Biochemist: The target is a bacterial phage integrase family protein: MLNQNWEWLNIVKPPQVNRLPDILTPTEVAIVISLTHKLRYQVFFLTIYSMGLRLGEAISLQVGDVDSQIMQVHIRNAKGGKDRLIPLPQRTLLALRYYWQTHRHPRLMFPGKDGKPDSMIDKGGIQKALKRVIAECNIHKSISPHNLRHSYATHLLEQGLDLRSVQSLLGHNSLNTTARYTRLTQITRKNTVEAINQLTDDLALKWECNV

The starting minibinder is: MDFDDDDFDDYEFSEEEYRQKKKFYRKYYKIYRKRLAGKISHEEFLRRLLKLGKEFRGSIPRGEIIRIFRLALRNSQ

Folding the sequences together gives this model.
């Protein structure tokens, strides 16, 4: 077997700054979230990044899906046909609560601004807000909400979380009931919860920065 | 291009607060890129960040500056 070629390739291909076009670094994520000037988009980007959500999953997130007693979020209609439970980072809970107090919608975490009772946050507005903050920072990357989800996965792997746990958090293999119980146990392990909380520890969030 | 009129009417930042944050993070990112490129040492990186934090004291909340410095330490490895 020639498995050792991968290690040799790391030596031959020296690392290059800004050669991660699909991934933001932890610093770049912190800049994007901290400079996003509208609270709803700031909390929305934090939610995708800190919980690894697909765009549609975040848009449709419901207030009742957030369980602060067990620190988990119920992700409905995950791609692949099954719901999943994921750990809720402590600081993301605080952000969601802070944002919810500004709109008090009875069902949607991210309601639309048009006053209609079931209108959800607008995808175009989300993408515009993200493009704006990327441009304002002179970050020369093409970034969509999908890149925040990829950054979640990458940053957890870099912290030493095993690939199987990350795949479970992303909802990639959700069809087997026994595997589902195994994934729940892996997701609630201390090191998994610590890794997810660590993604947010150094973010500067307005409601937590008293001067 | 009209990114932002709906976005500015929200609760998060005044125009002046946003202008100060934008200036701060642009300067921070420039220093960060130099560190990633190996153009400045770890000690010089920290020195420039401390100087930047001093420049923006009172304009950027102290806790926000402290968290950015902590992130710089973690990511400079």
């Amino acid at each position: 077997m020639l498995n050792q070629n991968w290690e040799w390739l790391n030596i031959v291909k020296p690392p290059q700054v800004n050669r991660l076009p699909d991934i933001l670094t932890p610093t770049e994520v912190a800049i994007v979230i901290s400079l996003t000037h509208k609270l709803r988009y700031q909390v929305f980007f934090l939610t995708i990044y800190s919980m690894g959500l697909r765009l549609g999953e975040a848009i449709s997130l419901q207030v009742g899906d957030v369980d602060s007693q067990i620190m988990q979020v119920h992700i409905r209609n995950a791609k692949g046909g099954k719901d999943r439970l994921i750990p809720l980072p402590q600081r993301t809970l605080l952000a969601l609560r802070y944002y919810w107090q500004t709109h008090r919608h009875p069902r949607l975490m991210f309601p639309g601004k048009d006053g209609k009772p079931d209108s959800m946050i607008d995808k175009g507005g989300i993408q515009k807000a993200l493009k704006r903050v990327i441009a304002e920072c002179n970050i020369h990357k093409s970034i969509s909400p999908h890149n925040l989800r990829h950054s979640y996965a990458t940053h957890l792997l870099e912290q030493g979380l095993d690939l199987r746990s990350v795949q479970s958090l992303l909802g990639h293999n959700s069809l087997n009931t026994t595997a589902r119980y195994t994934r729940l146990t892996q997701i609630t392990r201390k090191n998994t919860v610590e890794a997810i909380n660590q993604l947010t520890d150094d973010l500067a969030l307005k409601w937590e920065c008293n001067v | 291009m009209d990114f932002d009129d709906d976005d500015f009417d929200d609760y998060e930042f005044s125009e002046e607060e946003y202008r100060q944050k934008k200036k701060f993070y642009r300067k921070y990112y420039k220093i960060y890129r130099k560190r990633l490129a190996g153009k400045i040492s770890h000690e010089e990186f920290l020195r420039r960040l401390l100087k930047l934090g001093k420049e923006f004291r009172g304009s950027i909340p102290r806790g926000e500056i402290i968290r950015i410095f902590r992130l710089a330490l973690r990511n400079s490895q």

Structural biologist: All structures and outcomes here are computed, not measured.

Biochemist: The first trial pairs binder mutations I68F and N75D. I68 has no steady contact, and N75 grazes target P26 and T27. Is the variant predicted to outperform the starting design?

Structural biologist: Yes, and it becomes the reference. F68 packs against target T27, A30 and I31, while D75 hydrogen-bonds to T25 and T27, including the T27 backbone. Aspartate often suits the start of a helix like this, but either mutation could be responsible.

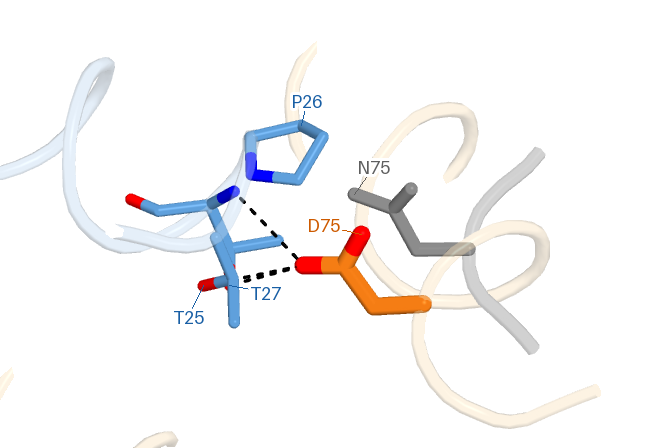
Binder N75D beside target T25, P26 and T27, with the old side chain gray, the new one orange and target residues blue. Here and below, any dashes link polar atoms that lie close in one sampled model; only those that persist from model to model count as bonds in the text.

Biochemist: Binder Y25 lies against target I31, S34 and L35, hydrogen-bonding to S34. Would Y25E bind less well in the model?

Structural biologist: Yes, less well. E25 finds no steady partner, and the binder takes a different pose. A charged side chain is probably a poor substitute for a ring on that largely hydrophobic patch.

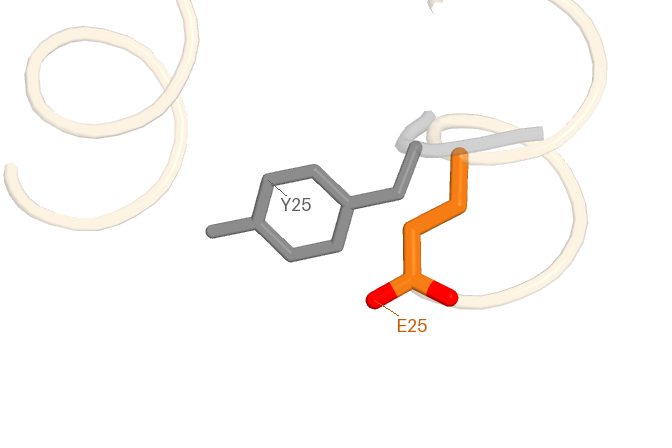
Binder Y25E, with the old binder overlaid on the new pose.

Biochemist: E12, in a binder loop, only brushes target Y98 and K206. In what direction, if any, would E12L move predicted binding?

Structural biologist: Sharply upward, making this the reference. L12 nestles among target H37, K38, L39, Q42 and W207, and its backbone hydrogen-bonds to H37 and K206. Leucine seems to fill a niche that glutamate cannot, anchoring the loop. Nearby, binder D10 gains a salt bridge to target R40.

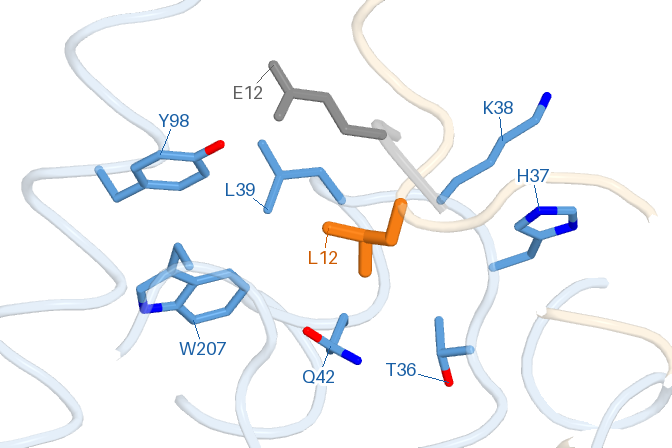
Binder E12L among target H37, K38, L39, Q42 and W207.

Biochemist: Y18, on binder helix 2, rests on target L35 and H37 and hydrogen-bonds to E136. Which way does computed binding go with Y18Q?

Structural biologist: Far downward, and the binder cannot be placed with confidence. Glutamine can form hydrogen bonds, but presumably cannot replace the ring's broad packing surface.

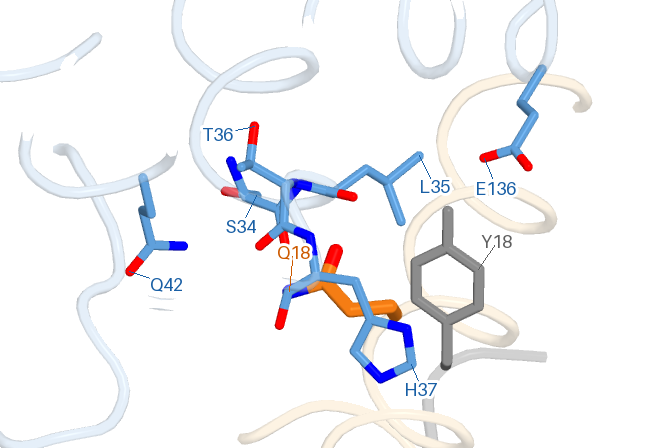
Binder Y18Q overlaid on the reference pose, near target L35, H37 and E136.

Biochemist: Binder K21 makes only glancing contact with target S34 and L35. Is K21H bad news for predicted binding?

Structural biologist: Yes, binding suffers. H21 still skims L35, and binder P61 gains a contact with target C209. These small changes don't explain the loss.

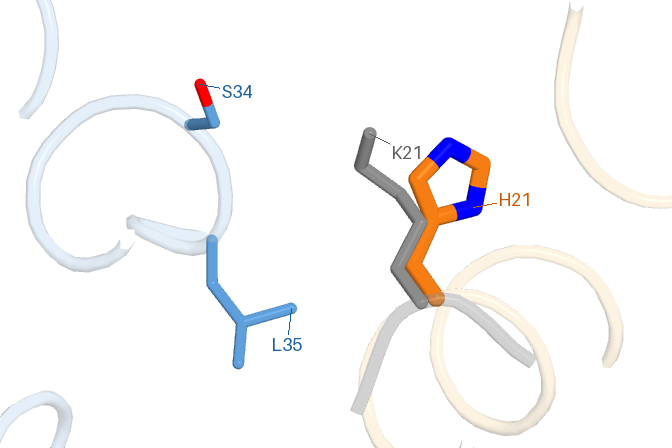
Binder K21H beside target S34 and L35.

Biochemist: Next come D10R and Y29M together. Binder D10 touches target K38, pairs backbones with L39 and salt-bridges R40. Binder Y29 hydrogen-bonds to target E28 and packs against N138 and I139. Is it fair to expect this variant to outperform the reference?

Structural biologist: No, it is predicted to underperform badly. The pose changes, leaving R10 without a steady contact and M29 against target L2. Arginine may be repelled by K38 and R40, and methionine lacks tyrosine's hydroxyl, but the trial cannot separate those effects.

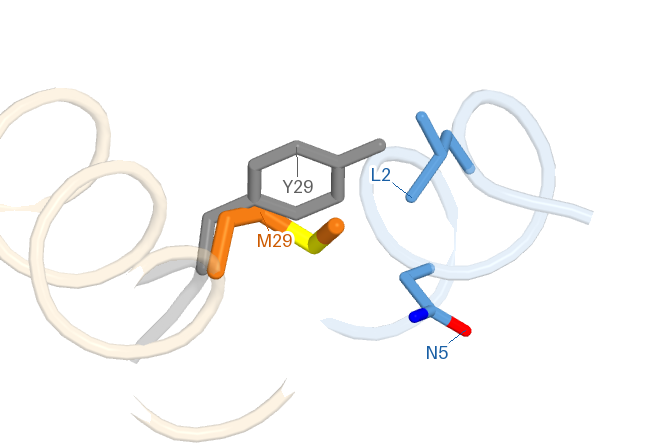
Binder Y29M near target L2 and N5, with the old binder overlaid on the new pose.

Biochemist: Back to binder Y18, with its contacts to target L35, H37 and E136. Would Y18D be expected to bind less well than the reference?

Structural biologist: Yes, much less well, with no reliable placement. Aspartate might clash electrostatically with E136, but neutral glutamine also fares badly, so losing the ring is the likelier shared cause.

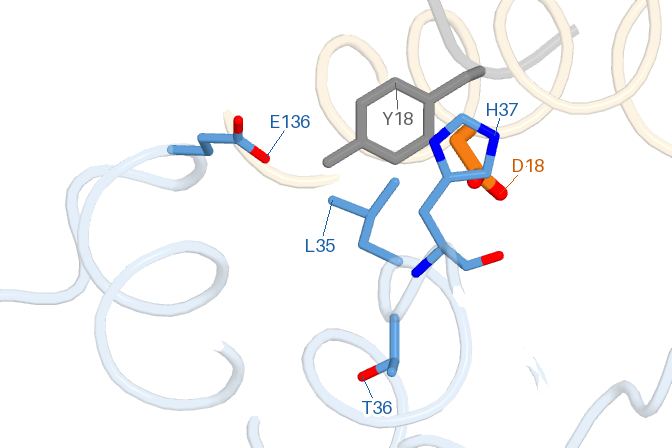
Binder Y18D overlaid on the reference pose, near target L35, H37 and E136.

Biochemist: This trial combines R26L, R67V and D75N. Binder R26 contacts target C137 and hydrogen-bonds to the E136 backbone. R67 touches target D202 and bonds to the D201 backbone, close to positively charged R91. D75 touches target P26 and bonds to T27. Where does predicted binding move, if anywhere?

Structural biologist: Steeply downward. L26 touches only C137, V67 packs against D202 and A204, and N75 keeps only P26. Hydrogen bonds vanish at all three positions, a plausible cost, though no single mutation can be blamed.

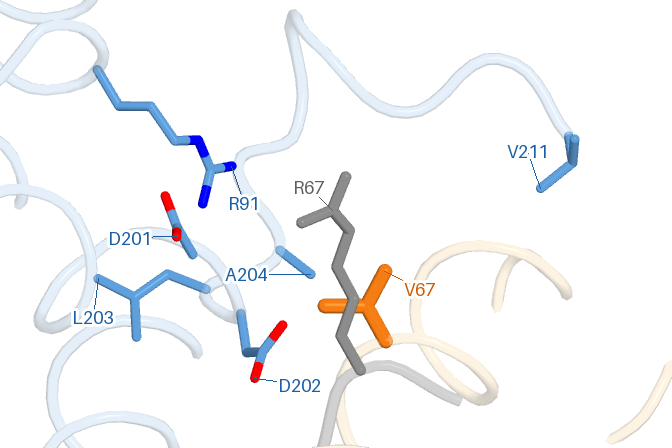
Binder R67V near target R91, D201, D202 and A204.

Biochemist: Now D10H with L36A. Binder D10 engages target K38, L39 and R40, while binder L36 has no steady contact. Which direction does modelled binding take?

Structural biologist: Downward, by a lot. Neither new residue holds on to the target, the pose shifts, and binder L12 loses target K38. Both replacements of D10 give up an acid beside basic residues, which may be the problem, but L36A could also unsettle the binder's own helix.

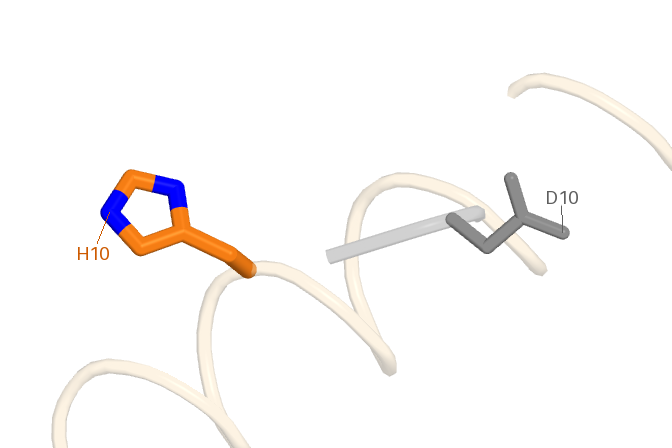
Binder D10H, with the old binder overlaid on the new pose.

Biochemist: Binder E17 salt-bridges target K206, and D75 hydrogen-bonds to target T27. Does E17R with D75S spell trouble for predicted binding?

Structural biologist: Yes, serious trouble, and no dependable pose emerges. Arginine would bring a like charge toward K206, and serine may be too short to replace aspartate's bonds. Either or both could matter.

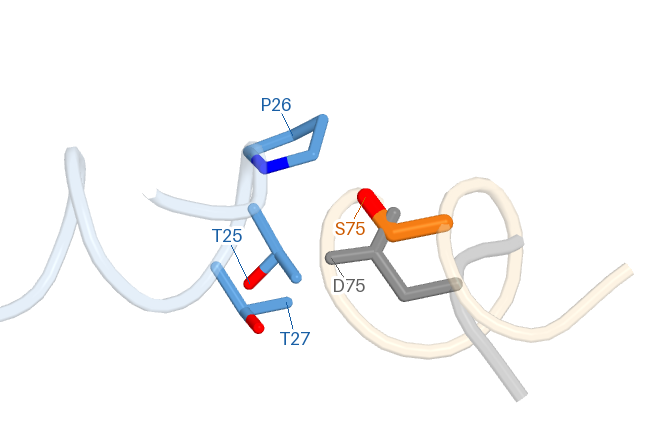
Binder D75S overlaid on the reference pose, near target T25, P26 and T27.

Biochemist: Binder Y25 still covers target I31, S34 and L35. Would it be correct to say Y25S beats the reference in the predictions?

Structural biologist: No, it falls far short, and its position on the target is uncertain. Serine keeps a hydroxyl but little bulk. Together with Y25E, that suggests this patch needs a large ring covering it.

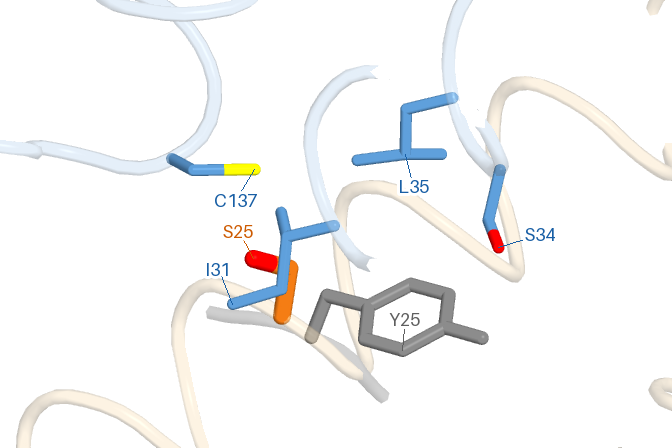
Binder Y25S overlaid on the reference pose, near target I31, S34 and L35.

Biochemist: On binder helix 4, R67 contacts target D201 and D202 and sits near R91. Would R67L alone weaken predicted binding?

Structural biologist: No, it is expected to bind better, and it becomes the reference. L67 packs against D202 without putting a positive charge near R91. That relief may outweigh losing the D201 hydrogen bond and two salt bridges, binder D10 to target R40 and binder R70 to target D202. Binder D6 also gains one with target K38. Valine removes the same charge, so its companion mutations may explain that earlier drop.

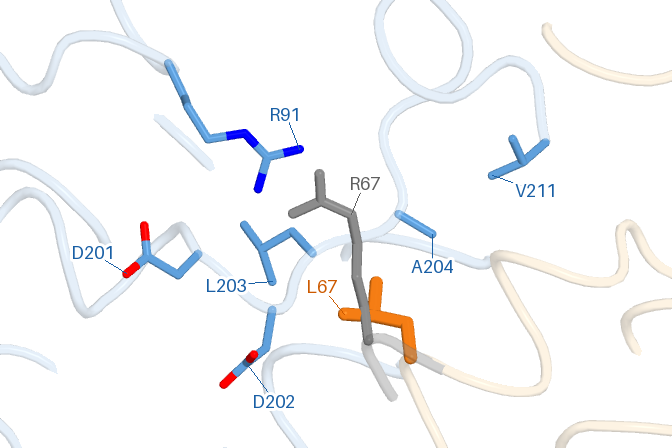
Binder R67L near target R91, D201, D202 and A204.

Biochemist: Binder Y29 hydrogen-bonds to target E28 and packs against E28, I31, N138 and I139. What direction, if any, does Y29F give computed binding?

Structural biologist: Strongly downward. F29 packs against the same residues but cannot make the hydrogen bond. Only the hydroxyl is removed, so its bond to E28 looks important. Methionine lacks that group too.

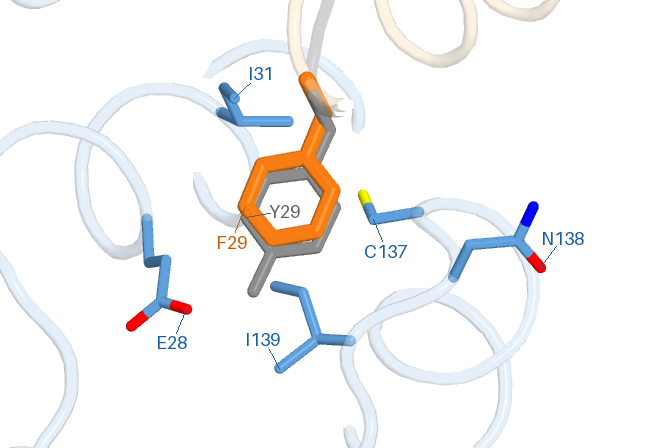
Binder Y29F among target E28, I31, N138 and I139.

Biochemist: Consider F3Y, Y11N and F68I together. Binder F3 has no steady contact, Y11 leans on target H37 and K38, and F68 on target A30, I31 and S34. Which way does predicted binding move?

Structural biologist: Upward, and all three carry into the new reference. Y3 stays unengaged, N11 keeps H37 and hydrogen-bonds to K38, and I68 touches just A30. Binder D5 gains a hydrogen bond to target Y41, and D10 regains its R40 salt bridge, although D6 loses its own with K38. A better seated loop could explain the gain, but no mutation is isolated. The ring at 68 appears dispensable here.

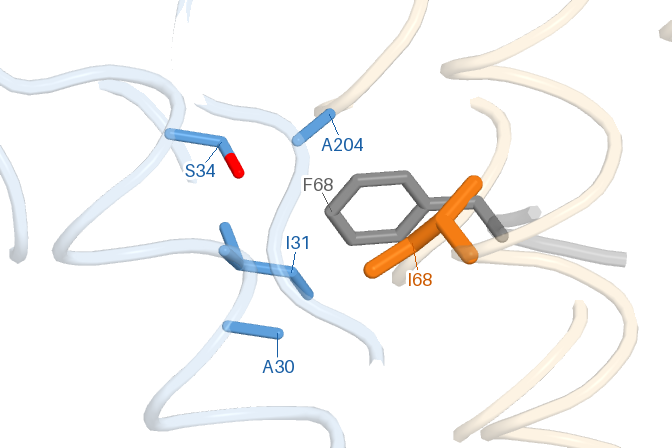
Binder F68I near target A30, I31, S34 and A204.

Biochemist: Binder M1 just grazes target D122. Is M1L bad news in the model?

Structural biologist: No, it's neutral: predicted binding is about the same, and the reference stays. L1 has no steady contact, so this end of the chain probably contributes little.

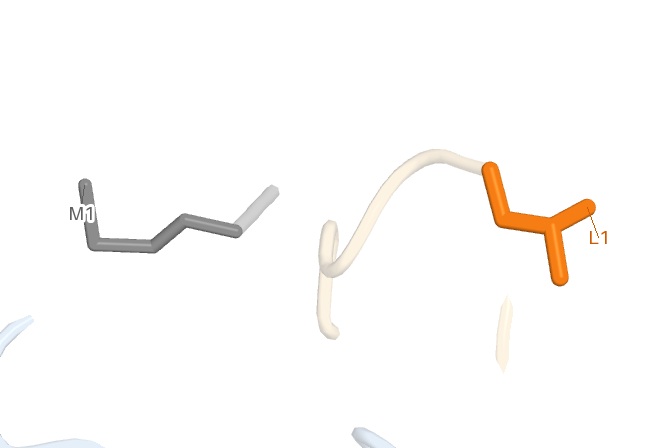
Binder M1L, with the old binder overlaid on the new pose.

Biochemist: Take K21W with L71K. Binder K21 brushes target S34 and L35, while L71 packs against target P26, T27 and D202. Is the pair predicted to outperform the reference?

Structural biologist: No, it does far worse, with no trustworthy pose. Tryptophan may crowd the interface edge, and lysine may spoil leucine's nonpolar packing despite the nearby D202. Their shares are unknown.

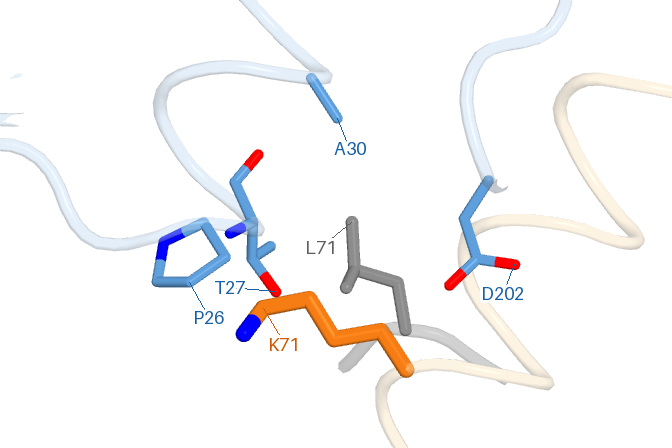
Binder L71K overlaid on the reference pose, near target P26, T27, A30 and D202.

Biochemist: Which design comes out best overall?

Structural biologist: The one carrying F3Y, Y11N, E12L, R67L and N75D, with position 68 back at isoleucine. It has a confidently modelled interface and is predicted to bind far better than the start.

Its sequence is: MDYDDDDFDDNLFSEEEYRQKKKFYRKYYKIYRKRLAGKISHEEFLRRLLKLGKEFRGSIPRGEIILIFRLALRDSQ

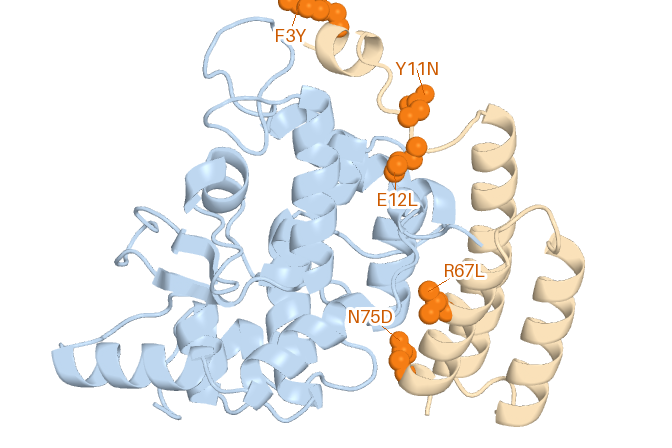
The final complex, with the target pale blue, the binder pale orange and side chains that differ from the start as orange spheres.

Biochemist: So what does this target want from a binder?

Structural biologist: The predictions favor leucine at binder position 12, tucked beside target H37 to L39, and tyrosines along helix 2: Y18 on target L35 and H37, Y25 on I31, S34 and L35, and Y29 with its hydroxyl on E28. At 67, near target R91, they prefer leucine to arginine.

With less certainty, because these change only in combination, they favor acids at binder 10, 17 and 75, facing target R40, K206 and T27, along with N11 by target K38, R26 by E136, and L71 against P26 and T27. They argue against small or charged replacements for Y18 and Y25, histidine at 21, and removing the hydroxyl of Y29, even when the packing looks unchanged.